# Editing a minibinder against an FAD/NAD(P)-binding protein

The target is an FAD/NAD(P)-binding domain-containing protein from Streptosporangiaceae.

Target sequence: MQHFDVAIIGGGPAGLTAAMALSRSLRRVVVLDSVRPPRNVFAKEVHGIVGLDGVSPGEYRRRAWDDLKKYGMAELHEVTGTDVTPGPEDGFTVTAEDSRPMWARRVLLTAGMVDVHPEIEGFGECWGKTVIHCPLCLGWENRDRTWGVVTGDPEFAATAAAGFSAWSDDVIVLTDGATPAGEWGGAAVVEGKIRRLHHIGGDLRAVELADGTVIDRQTLLWQLDQRPVPLIAHLAEHRGLAMDEDGYVEVDGSFRTSVPGVYAAGDLVTEAQAAVESAAGGSGAAFQIIADTGRPSGPSPVGYPSAAQP

Starting binder: KARVYFKGKKLAGVPVSKDPLDLLAEVVRYIKENEKEKDSTSDEEVEYDGKTLKIRVTVKNNIVTVKLLD

All structures and binding outcomes here are computed predictions, not measurements.

## Candidate 1: D19P, D22G, K67E

Binder residues D19, in a loop, and D22, in helix 1, form salt bridges with target R196. D22 also hydrogen-bonds to target H198, while K67, in strand 3, grazes target residues 211–213.

Predicted affinity falls sharply, and no reliable pose emerges. Losing both acidic partners of R196 is a plausible cause.

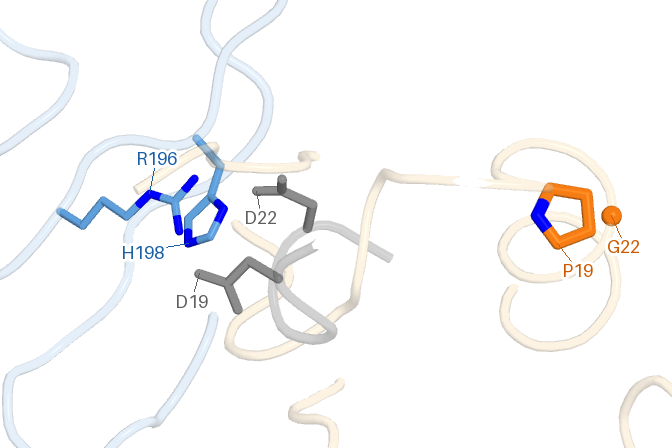
D22G and D19P overlaid on the earlier pose near target R196 and H198, with old side chains gray, new ones orange and target residues blue. Dashes in these pictures mark polar contacts in a single prediction; the text counts only contacts that most of the models share.

## Candidate 2: D22L, A25G, E26N

In the binder's helix, D22 engages target R196 and H198, A25 rests against target R205, and E26 pairs with that arginine's charge.

Modelled binding is diminished, and the pose is uncertain. Two salt bridges become impossible and glycine may loosen the helix, but these effects cannot be separated.

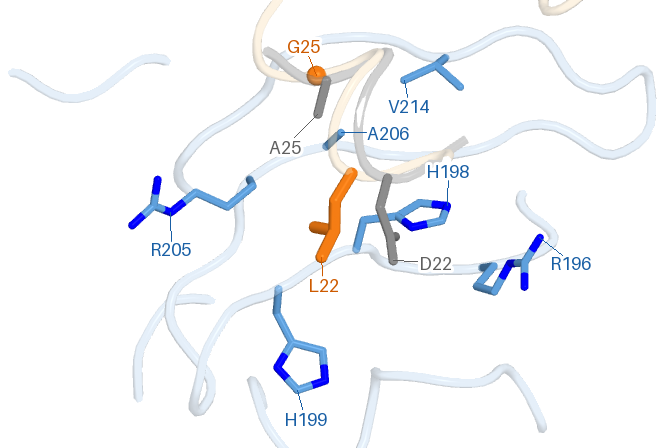
A25G and D22L near target R196, H198 and R205.

## Candidate 3: V66T

Binder V66, in strand 3, shares a backbone hydrogen bond with target V214.

This sequence is predicted to bind about as tightly as the running best. The bond persists, probably because it needs no particular side chain. The edit is not kept.

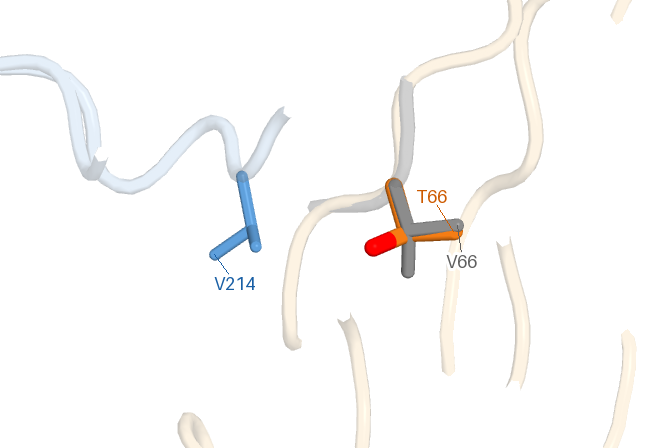
V66T beside target V214.

## Candidate 4: L21N, D22Q, A25R

Binder L21 lies against target E208, D22 engages target R196 and H198, and A25 contacts target R205.

Predicted affinity drops steeply, with no dependable pose. Removing an acid and adding an arginine may be unfavorable beside this positively charged patch.

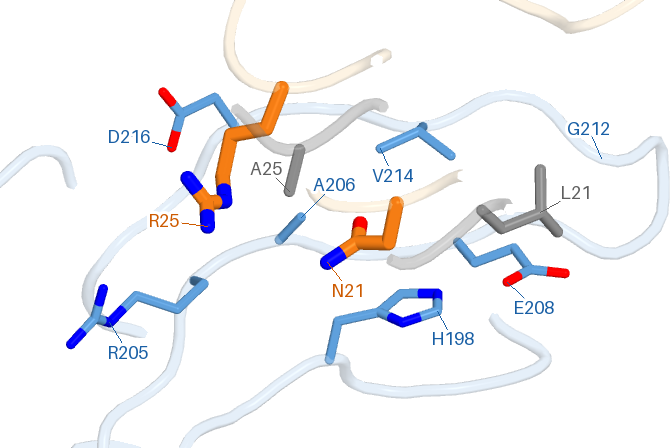
L21N and A25R near target H198, R205 and E208.

## Candidate 5: D19T, K32I, V64A

Binder D19 pairs with target R196, and helix residue K32 with target D170 and D216. V64, in strand 3, only brushes target V214 and I215.

Computed binding is greatly diminished, and the binder cannot be placed confidently. Lost charge pairing at both ends of the helix could explain this.

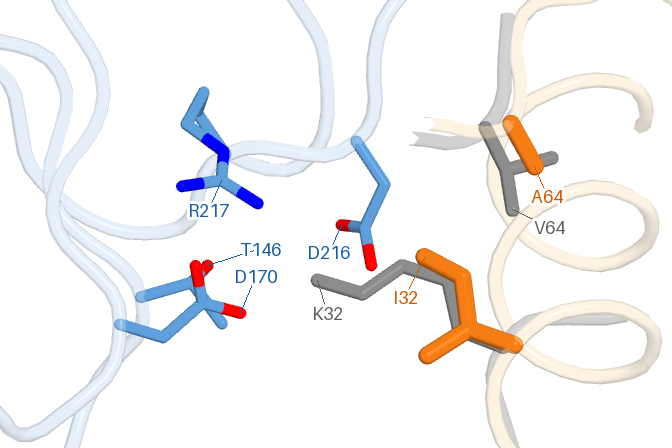
K32I and V64A, with target D170, D216 and R217.

## Candidate 6: V64A

Binder V64, with its marginal contact to target V214 and I215, is now edited alone.

The sequence is expected to bind with essentially unchanged tightness. Alanine grazes the same residues and target D216, so the previous loss probably involves D19T or K32I. The starting binder remains the running best.

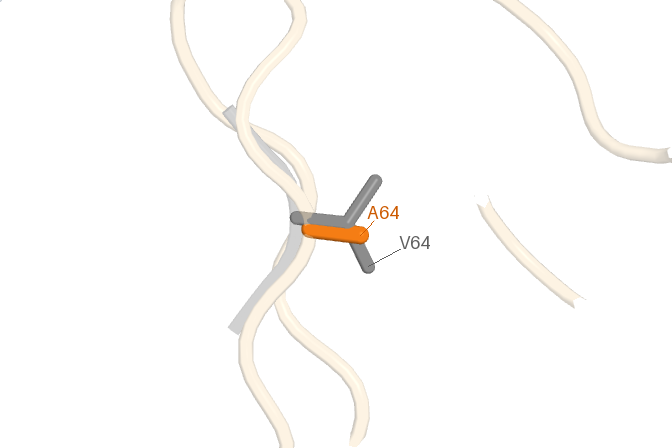
V64A, with no target residue close enough to draw.

## Candidate 7: P15Y

Binder P15 sits in a loop against target I200.

Predicted affinity goes down, and no trustworthy pose results. Tyrosine may be too bulky here, or the loop may need proline's rigidity.

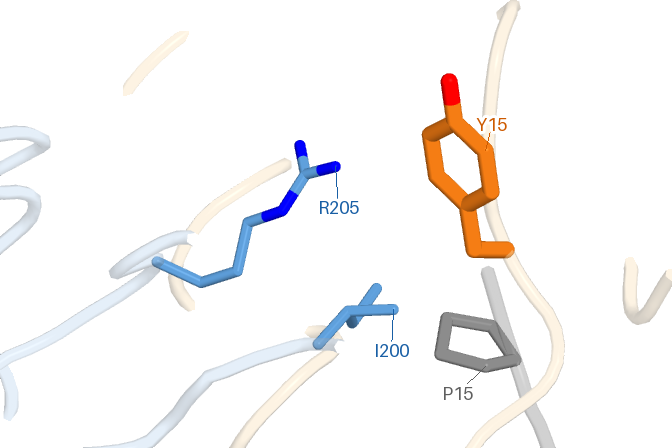
P15Y near target I200 and R205.

## Candidate 8: D19K, K32R, I63K

Binder D19 pairs with target R196, and K32 with target D170 and D216. I63, in strand 3, nestles against target I172, A188 and V190.

Modelled binding is much weakened, leaving the pose unresolved. Plausibly, one new lysine repels R196 while the other brings charge into a hydrophobic patch.

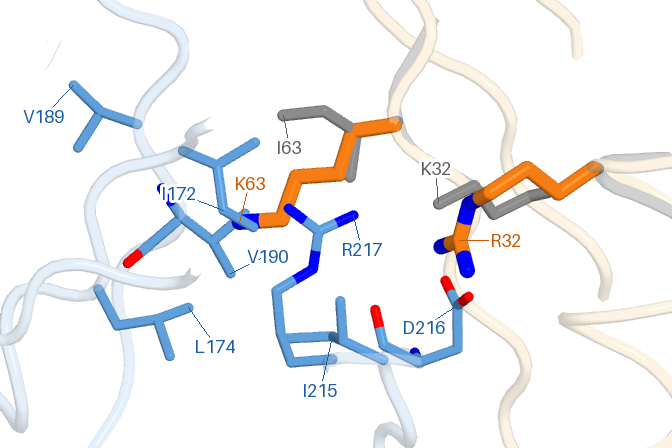
K32R and I63K overlaid on the earlier pose, with target I172, V190 and D216.

## Candidate 9: E26D

Binder E26 forms a salt bridge from the helix to target R205.

This sequence is predicted to bind about as tightly as before. The shorter aspartate retains the bridge, suggesting that either acid can reach. The edit is not adopted.

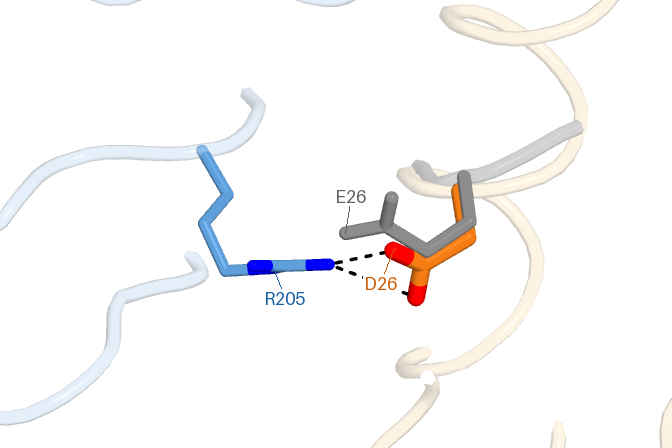
E26D beside target R205.

## Candidate 10: R29Y, K32P, V66A

Binder R29 hydrogen-bonds to the backbone of target R205, K32 pairs with target D170 and D216, and V66 bonds to the backbone of target V214.

Predicted affinity falls a long way, and the pose is unreliable. Proline removes K32's charge and may distort the helix, although no edit is isolated.

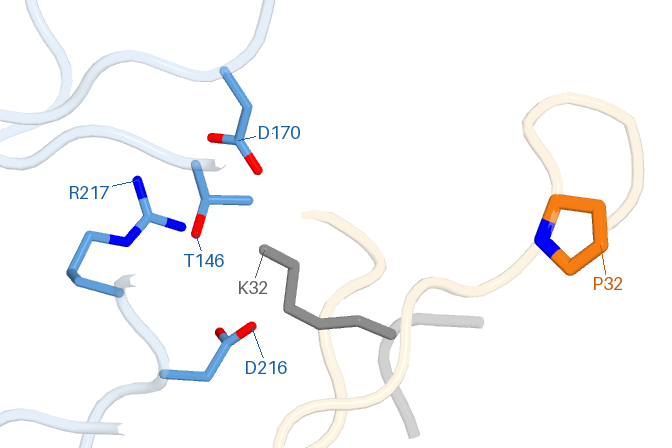
K32P overlaid on the earlier pose near target D170 and D216.

## Candidate 11: R29T

Binder R29 bonds to the backbone of target R205, which brings their positive charges close together.

Modelled binding is enhanced. Threonine preserves the hydrogen bond, and binder A25 gains contact with target H198. Relief of charge repulsion is the likely reason. This becomes the running best.

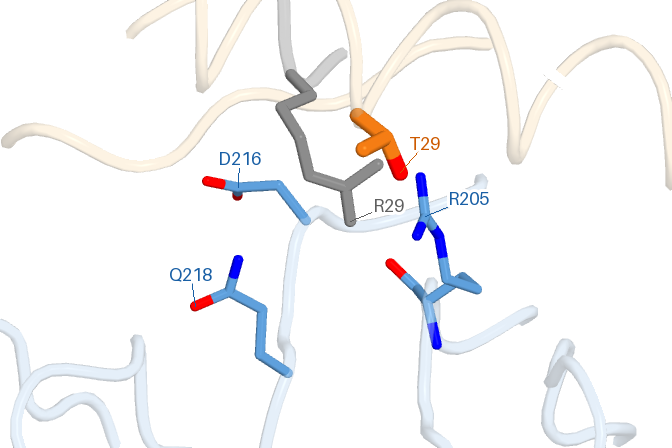
R29T near target R205, D216 and Q218.

## Candidate 12: V66A

Binder V66, backbone-bonded to target V214, is edited on top of R29T.

The sequence is predicted to bind more tightly. The bond remains, while binder L21 gains contact with target V214 and T29 with target R205. Binder V28 and I63 lose contact with target I215 and V190, respectively. Since similarly sized threonine changes little, alanine's smallness may let the binder settle better. V66A joins the running best.

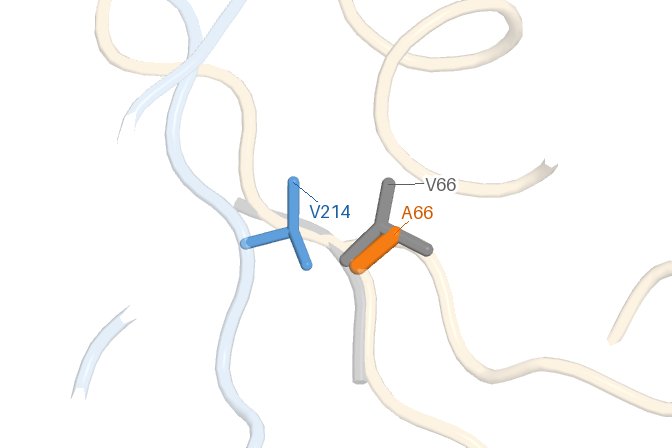
V66A beside target V214.

## Candidate 13: D22E

Binder D22 has a salt bridge to target R196 and a hydrogen bond to target H198.

Predicted affinity stays about the same. Glutamate gives up both interactions and simply rests against H198, so neither appears indispensable. The running best keeps D22.

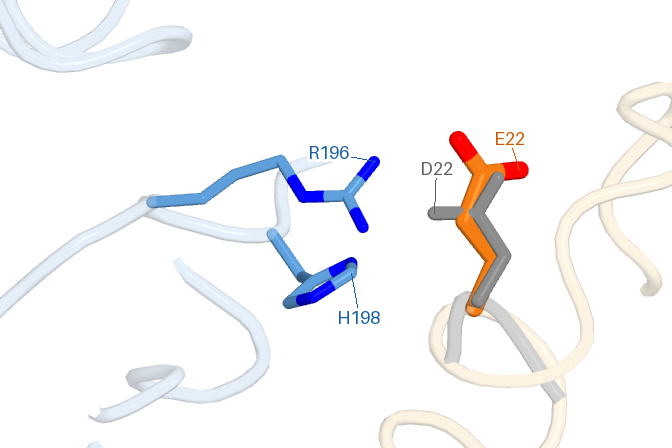
D22E near target R196 and H198.

## Candidate 14: D22I

The same binder aspartate, facing target R196 and H198, now becomes hydrophobic.

Computed binding is severely diminished. Isoleucine scarcely reaches H198. Binder L21 and I63 gain contacts, but A25 loses H198 and T29 loses its hold on target R205. Given glutamate's tolerance, a branched, uncharged side chain probably suits this polar site poorly and shifts the helix.

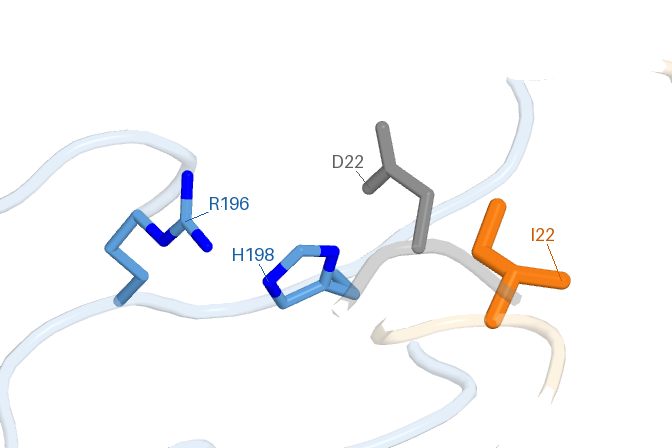
D22I near target R196 and H198.

## Candidate 15: L21Y, L24I, I63V

Binder L21 contacts target E208 and V214, its helix neighbor L24 contacts V214, and I63 contacts target I172.

This sequence is expected to bind more tightly. Y21 extends to target G212, while I24 and V63 keep their partners. Binder K67 gains contact with target D211, and K32 loses one with target T146. The broader aromatic surface may help, but credit cannot be assigned individually. All three edits enter the running best.

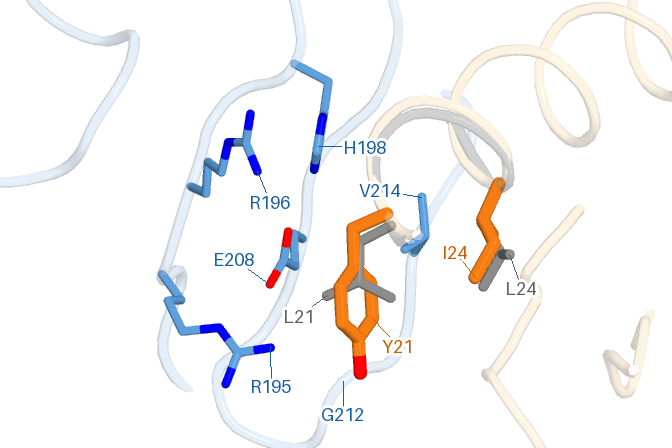
L21Y and L24I near target E208, G212 and V214.

## Candidate 16: V28L

Binder V28, in the helix, sits against target D216.

Predicted affinity drops sharply. Leucine contacts target V214 and I215 instead, and binder D22, T29 and E33 lose their polar links to target R196, R205 and Q218, respectively. The longer side chain probably displaces the helix, and V28 is retained.

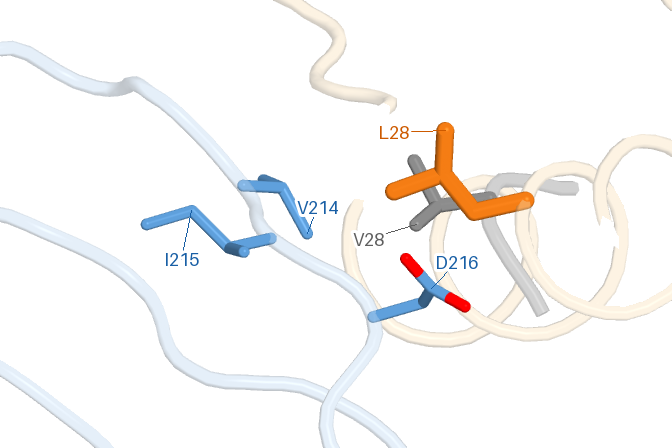
V28L near target V214, I215 and D216.

## What this target wants from a binder

The overall best is candidate 15, carrying L21Y, L24I, R29T, I63V and V66A. It has a confidently modelled interface and is predicted to bind far better than the starting binder.

Final binder: KARVYFKGKKLAGVPVSKDPYDLIAEVVTYIKENEKEKDSTSDEEVEYDGKTLKIRVTVKNNVVTAKLLD

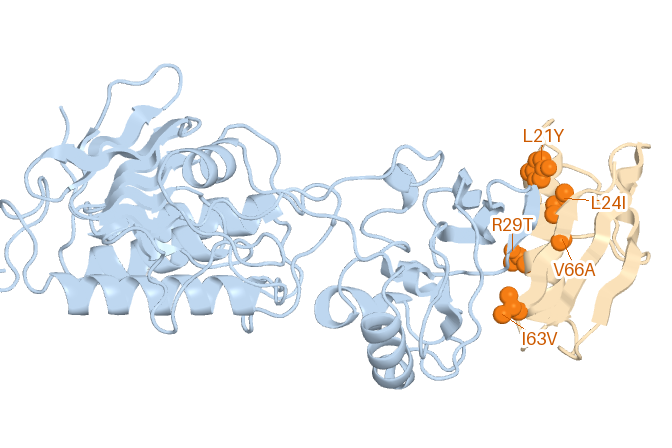
The final complex, with the target pale blue, the binder pale orange and side chains that differ from the start as orange spheres.

The predictions favor a helix with complementary charges: acids at binder positions 19 and 22 near target R196 and H198, either acid at 26 for target R205, and lysine at 32 near target D170. The evidence for 19 and 32 comes only from combined edits. Position 29 favors neutral threonine over arginine beside R205.

Alongside, binder strand 3 forms backbone bonds to target V214 and D216, with small alanine favored at 66. Nonpolar contact comes from binder P15 on target I200, Y21 and I24 on target V214, and V63 on target I172.

The predictions disfavor tyrosine at binder position 15, isoleucine at 22 and leucine at 28, as well as combinations that strip away the charge pairs.